A methionine lies in the middle of this site, on a helical face of a tetratricopeptide repeat protein from Streptomyces, with aspartates to one side and histidines and tyrosines to the other. The binder is an 81-residue miniprotein. All the structures and binding outcomes here are a model's predictions, and none has been measured.

The target sequence: MAPPLAHSASAGLARQIDALVAEFPAAAAEVSVADLLDDIGMLNHYLQYIAEHMQERFANPDDVGLVERTTLCETAEAAGQIAQAQHHLTTALTYMTSGFRKELMLHSHPHLADDPGLALTIATEKYGEAADRLRKASHWLDSTARTGQRPSTAPPRPRSSPAASTLPARR

The starting binder: MKNRKDEDLTEEEKKQVDKAMDVAEEIAEELKDEFGLNEEEMEKVLAEARELMKNFAGGKHLKQKEDIRFFVEQSIEKVKS

Predicted complex (target, then binder):
């Protein structure tokens, strides 16, 4: 018999988000447009993943119990935080690419040697703001995983439930 | 529009995806019994994971095992749904 699932979808995504945030640049020298685009793409992927799960669950919200409706609310909160993190990263992108449009449209600015360190510094700050948002999203997703576990009144339940479906990891 | 096609990848990007697929196969074997995957389902999972990875070819996320695991786990959910 296969072992129970190691992670719920929400707990798995929370773990993934924490791993992504841990790899975010902490200094301007670590920031690059290529990495920024990669990170924006991963946030898009997270949002698509969440939307697919919510679409299935919202098909009949009135037919689901309070626990399930609460998890839908918490998942929506997480999606909102991810969307705000993506906004911060796309803002960083606009700062890092600001000179491209000037070069294309206005050849009269040979001094487009703006302070490129400023754009990198701003992008680093935006990564920090995105990380704060993603940590909130991870907390909502962990809350969703806990809410989705079967509620139980305290004692004196002798042991965990039947095998795989409601596990110690779920509480 | 969703997924990049093989013809859109450089040879270096194709090699990167192939290397990441070696890791994905290892991860899928680790998860096989947990999710009760038969041989046909394993093939579908790996095919789906490859398609997801093409969208990240050339970037840092195919170098991180945790990202590859997420793609495999997503693919398992899709195959088992």
């Amino acid at each position: 018999m296969a072992p129970p699932l190691a992670h719920s979808a929400s707990a798995g995504l929370a773990r993934q988000i924490d791993a992504l945030v841990a790899e975010f640049p902490a200094a301007a020298a670590e920031v690059s447009v290529a990495d920024l685009l990669d990170d924006i793409g991963m946030l898009n992927h997270y949002l698509q993943y969440i939307a697919e799960h919510m679409q299935e669950r919202f098909a009949n919200p009135d037919d689901v119990g309070l626990v399930e409706r609460t998890t839908l609310c918490e998942t929506a909160e997480a999606a909102g935080q991810i969307a705000q993190a993506q906004h911060h990263l796309t803002t960083a992108l606009t700062y890092m690419t600001s000179g491209f449009r000037k070069e294309l449209m206005l050849h009269s600015h040979p001094h487009l040697a703006d302070d490129p360190g400023l754009a990198l510094t701003i992008a680093t700050e935006k990564y920090g703001e995105a990380a704060d948002r993603l940590r909130k999203a991870s907390h909502w997703l962990d809350s969703t995983a806990r809410t989705g576990q079967r509620p139980s009144t305290a004692p004196p339940r002798p042991r965990s439930s039947p095998a795989a479906s409601t596990l110690p990891a779920r509480r | 529009m969703k997924n990049r096609k093989d013809e859109d990848l450089t040879e270096e990007e194709k090699k990167q995806v192939d290397k990441a697929m070696d890791v994905a196969e290892e991860i899928a074997e680790e998860l096989k019994d947990e999710f009760g995957l038969n041989e046909e389902e394993m093939e579908k999972v790996l095919a789906e994971a490859r398609e997801l990875m093409k969208n990240f070819a050339g970037g840092k996320h195919l170098k991180q095992k945790e990202d590859i695991r997420f793609f495999v786990e997503q693919s398992i959910e899709k195959v088992k749904s």

At the outset, the binder's third helix presents Asp67, Phe70, Phe71, Gln74 and Glu77 to the target. Phe56 joins from the second helix, and a loop carries Lys60 and His61 to the target's Asp35, Asp38 and Asp39. Each mutant is made from the best design so far, the template, and compared with it.

F71H is computed to be strongly unfavorable. In the template, the binder's Phe71 rests against the target's Met42, a pairing of aromatic ring and thioether that is common in proteins. Histidine is smaller and more polar, and probably makes a poorer partner for methionine. The model cannot place this mutant with confidence, however, so its new contacts are unknown.

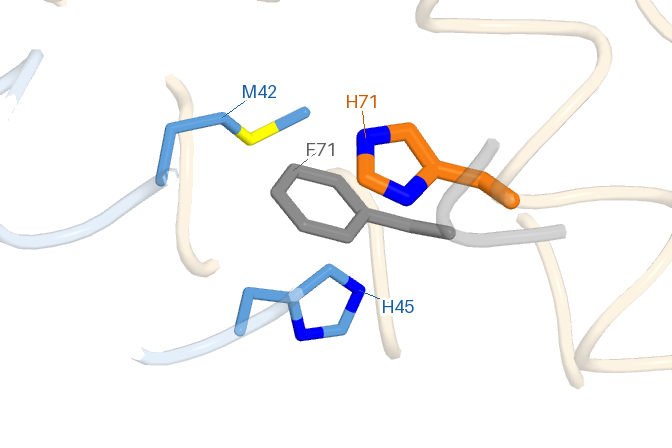
The F71H substitution near target Met42 and His45, with the old side chain in gray, the new one in orange and target residues in blue. Only one of the repeated predictions is pictured each time, with dashes for its possible hydrogen bonds; some don't hold up in repeat predictions, and the text doesn't count them.

With E34W, predicted affinity is essentially unchanged. Position 34 is on the binder's first helix, where neither glutamate nor tryptophan keeps a lasting contact with the target. The large ring apparently finds nothing to settle against, and the template keeps Glu34.

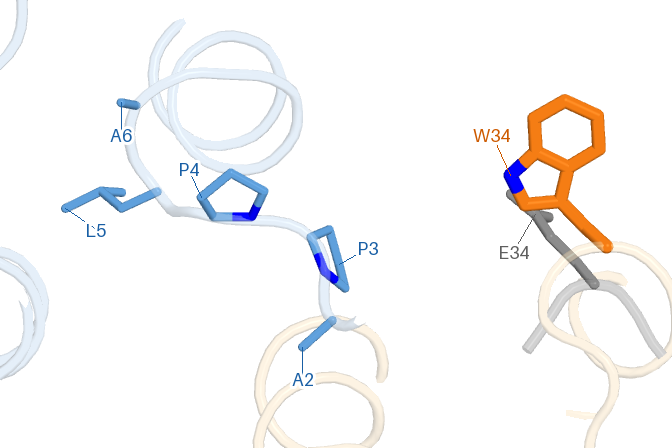
E34W, shown with target residues Ala2 through Ala6.

G59S scores far above the template. This loop position only grazes the target's Asp38, whether it holds glycine or serine, so the contacts do not explain the gain. One possibility is that serine, being less flexible, steadies the loop that presents Lys60 and His61. This mutant becomes the template.

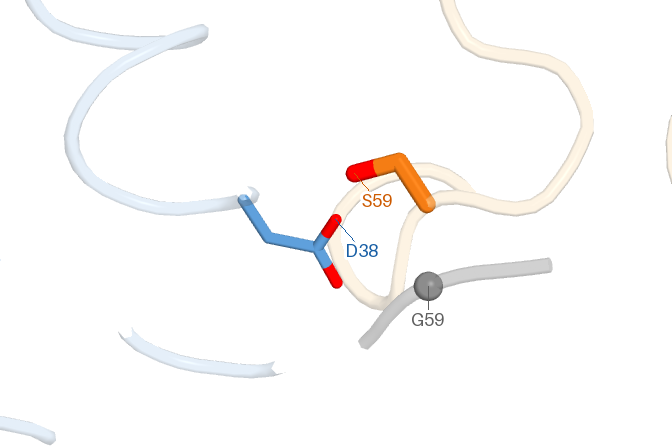
G59S beside target Asp38.

Computed binding goes down with K60T. The binder's Lys60 lies along the target's Asp35 and Asp38, makes a backbone hydrogen bond to Asp38 and forms a salt bridge with Asp39. Threonine preserves the interactions with Asp38 but loses those with Asp35 and Asp39, and a hydrogen bond gained between binder Asp67 and target Gln16 does not make up the difference. A long, positive side chain seems better suited to this acidic patch, and Lys60 stays.

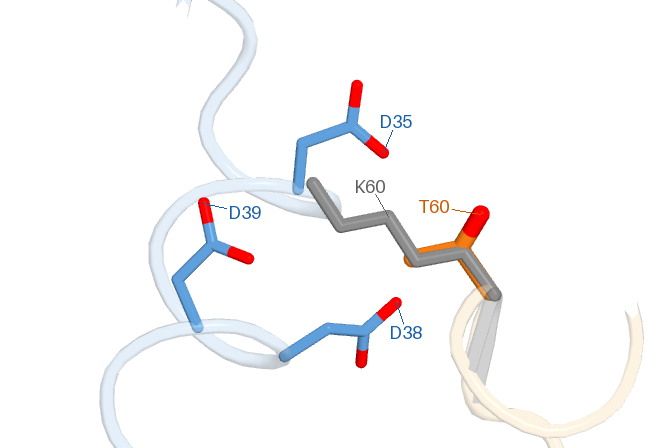
K60T with target Asp35, Asp38 and Asp39.

The double mutant K63D and F70L is much less likely to bind, by the model. Loop position 63 has no stable contact with the target before or after. Phe70, in contrast, nestles among the target's Leu13, Gln16, His45, Tyr46 and Tyr49, and leucine no longer reaches His45 or Tyr49, although binder Ser59 now leans on target Asp38. Lost aromatic packing is the likelier cause, but the two substitutions are not tested separately. Neither is kept.

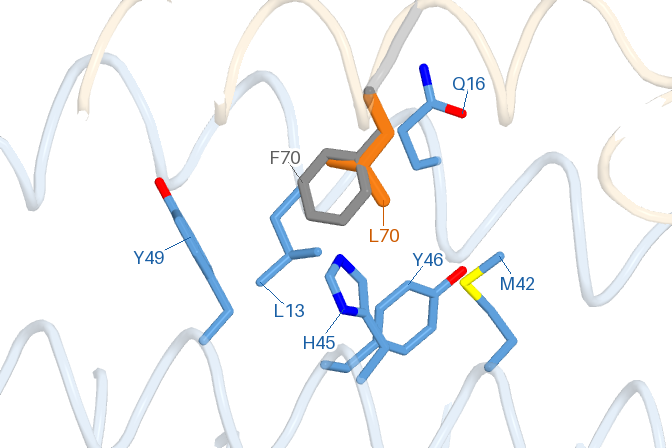
F70L among target Leu13, Gln16, Met42, His45, Tyr46 and Tyr49.

Together, D6E and E12A score about level with the template. Position 6 is in a loop near the binder's N terminus and position 12 is in its first helix. Neither the old residues nor the new ones engage the target, and the template stands.

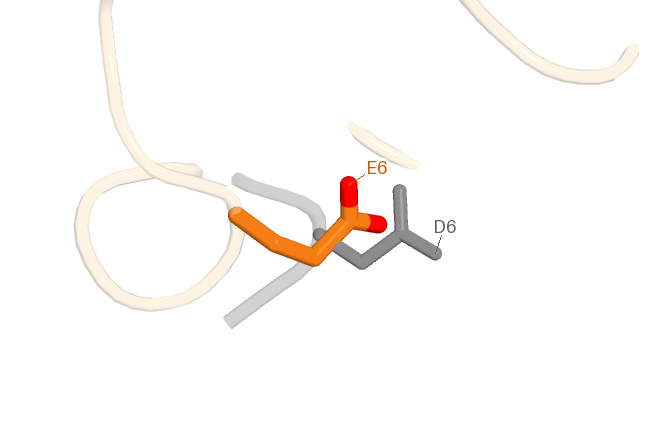
D6E, with no target residue near enough to draw.

K65R is computed to be roughly neutral. It exchanges one positive side chain for another on the third helix, at a position where neither holds on to the target. This mutant is not adopted.

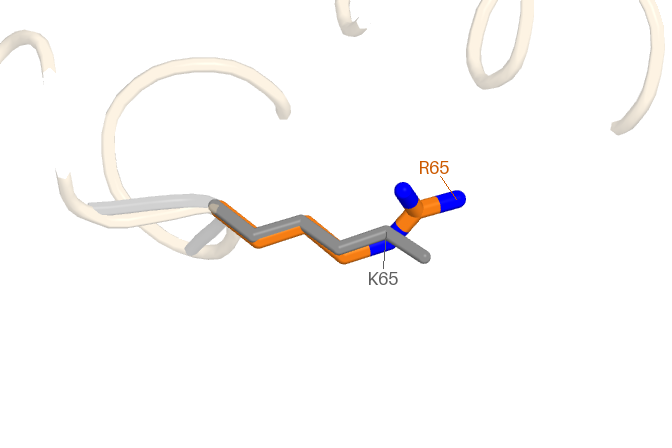
K65R, with no target residue within drawing range.

K15E leaves computed binding about where it was. The charge reversal is on the first helix, and neither lysine nor glutamate makes a persistent target contact there. A hydrogen bond from binder Asp67 to target Gln16 appears elsewhere, without evident benefit, and the template keeps Lys15.

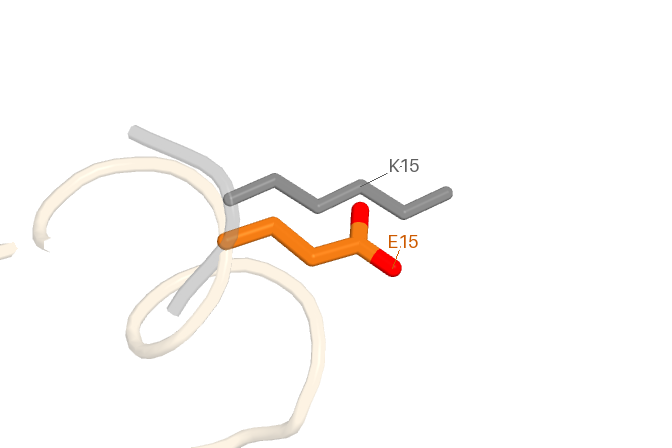
K15E, with no target residue close enough to show.

When K65R is combined with D67A, predicted affinity is higher. Arg65 still has no regular partner on the target, and since K65R alone made little difference, the gain probably comes from D67A. Asp67 had been pressed against the target's Met42. Alanine gives up that contact and makes a backbone hydrogen bond to the target's Gln16, while the neighboring binder Glu66 loses its own. Removing a carboxylate from beside a nonpolar methionine may spare the cost of stripping away its water, or may simply make room. Both substitutions enter the template.

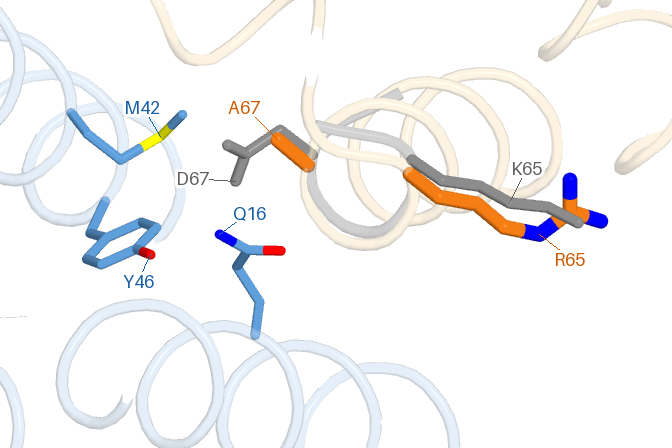
D67A and K65R, with target Gln16, Met42 and Tyr46.

K60Y with Q74F scores far below the new template. Tyrosine at 60 touches the target's Glu23, Asp35 and Asp39, but it replaces the Asp39 salt bridge with a hydrogen bond and loses the backbone bond to Asp38. On the third helix, phenylalanine at 74 lies against target Gln48 and Tyr49 but cannot reproduce the glutamine's hydrogen bond to His45.

The changes spread further. Binder Glu73 loses its salt bridge with target Arg15, and binder Glu77 its hydrogen bond to Tyr49. In exchange, binder Glu34, Phe56 and Ser59 pick up contacts, and binder Arg69 is no longer close to the like-charged Arg15. The trade suggests that extra packing is a poor substitute for well-matched polar interactions, though the blame cannot be assigned to either substitution. Both are dropped.

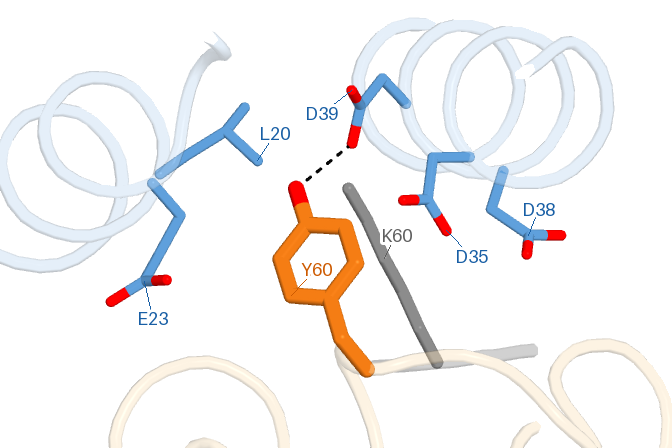
K60Y with target Leu20, Glu23, Asp35, Asp38 and Asp39.

A67F sends computed binding sharply down. Phenylalanine keeps the backbone hydrogen bond to Gln16 and adds packing against the target's Ala19, Leu20 and Met42, while binder Gln64 comes to touch target Glu23. But the binder's Phe71 loses Met42, and its His61 loses a hydrogen bond to the backbone of target Asp38. The ring seems to act as a wedge, displacing contacts worth more than its own. Ala67 remains.

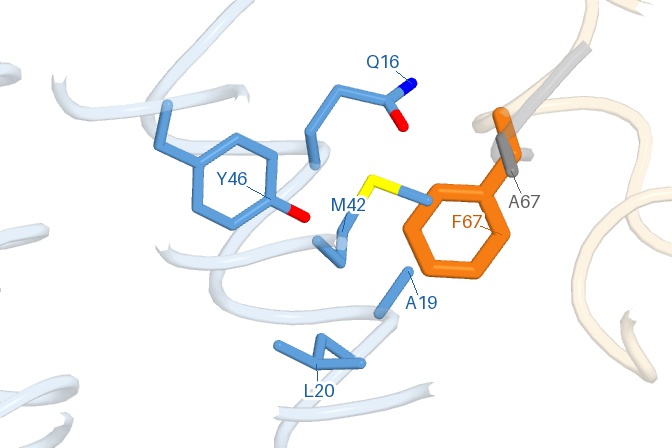
A67F with target Gln16, Ala19, Leu20, Met42 and Tyr46.

Predicted affinity is far lower for F70N. Asparagine retains only the contact with the target's Gln16, giving up Leu13, His45, Tyr46 and Tyr49. A short polar amide presumably cannot fill this largely aromatic hollow. Here position 70 changes alone, which supports the earlier reading of F70L, and Phe70 is retained.

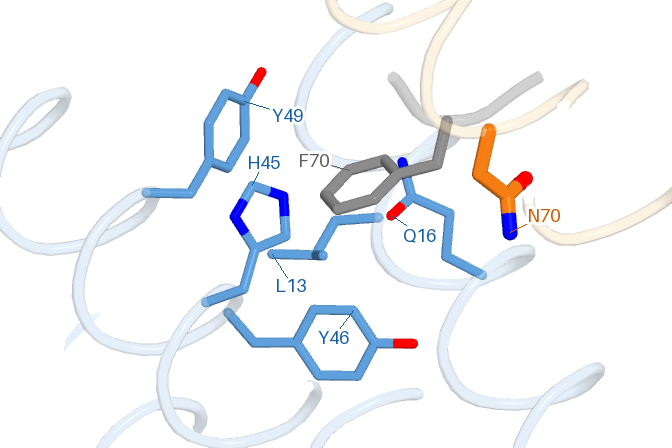
F70N among target Leu13, Gln16, His45, Tyr46 and Tyr49.

By the model, E34Q is about as likely to bind as the template. Glutamine, like glutamate and tryptophan at this first-helix position, forms no durable contact with the target. Neither charge nor size appears to matter much here, and the substitution is not carried forward.

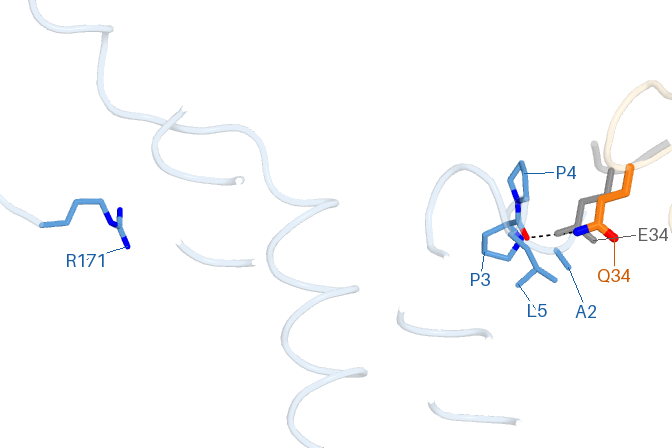
E34Q with target Ala2, Pro3, Pro4, Leu5 and Arg171.

A67L is computed to be very unfavorable. Leucine preserves the backbone hydrogen bond to the target's Gln16 and adds packing against Gln16 and Met42, and binder Lys60 gains a salt bridge with target Asp35. Yet the losses seen with A67F recur: Phe71 parts from Met42, and His61 no longer bonds to the Asp38 backbone. With alanine ahead of aspartate, phenylalanine and leucine, small size looks more important than hydrophobicity at this position. The template keeps alanine.

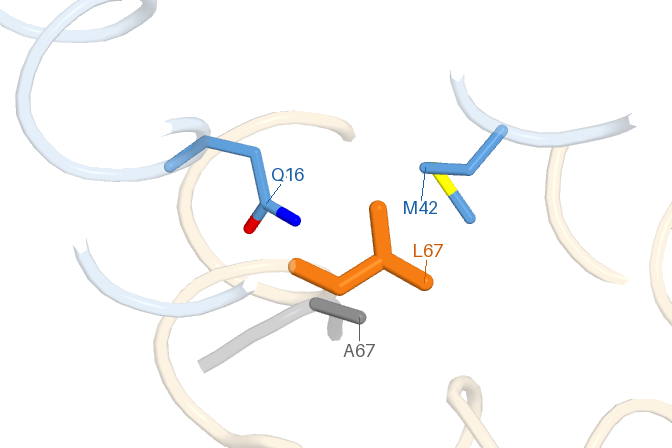
A67L beside target Gln16 and Met42.

F71V scores far below the template and is set aside. Where the binder's phenylalanine reaches the target's Met42, valine makes no consistent contact. Both polar histidine and nonpolar valine fare badly here, so the position probably needs reach as well as a nonpolar surface.

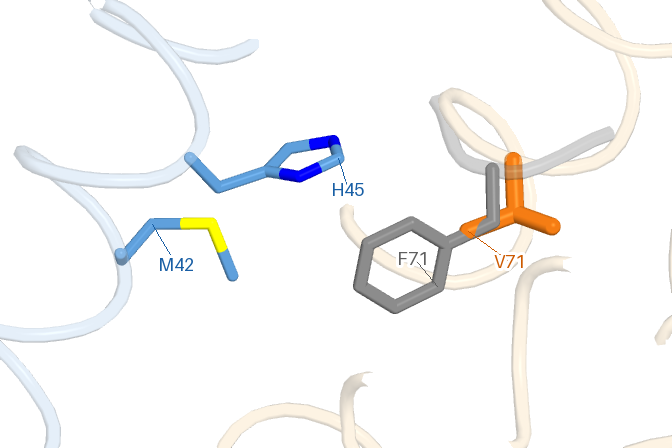
F71V near target Met42 and His45.

The best design of the run carries G59S, K65R and D67A. Its predicted affinity is far higher than that of the starting binder, and its interface is modelled with confidence.

Its sequence: MKNRKDEDLTEEEKKQVDKAMDVAEEIAEELKDEFGLNEEEMEKVLAEARELMKNFAGSKHLKQREAIRFFVEQSIEKVKS

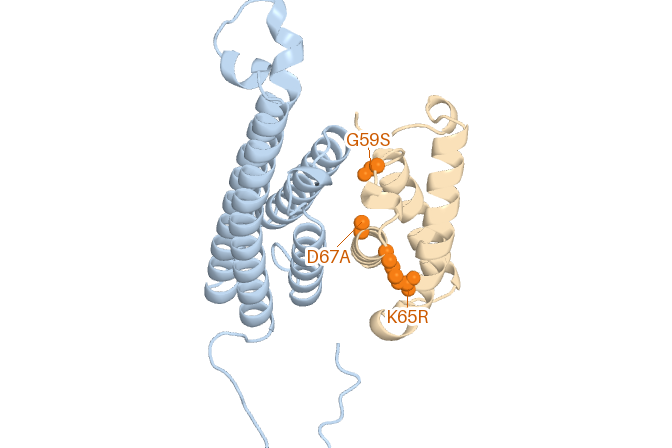
The whole final complex, with the target in pale blue, the binder in pale orange and the side chains that differ from the start as orange spheres.

Against this target, the predictions favor an aromatic center: phenylalanine at binder position 70 to fill the hollow lined by the target's Leu13, Gln16, His45, Tyr46 and Tyr49, and another at 71 to reach Met42. Binder Phe56 and His61 also lie against Met42, though neither is varied here. Beside them, position 67 does best as a small alanine. In the loop, the model prefers serine to glycine at 59, and a long, positive lysine at 60 facing the target's aspartates.

The modelled rim is polar, pairing binder Glu73 with target Arg15, binder Gln74 with His45, and binder Glu77 with Tyr49 and His53, although no mutant isolates these contributions. The substitutions tried at binder positions 6, 12, 15, 34 and 65 make little predicted difference. What the predictions discourage is a smaller or more polar residue at 70 or 71, loss of the positive charge at 60, and bulk at 67, even when that bulk brings new contacts of its own.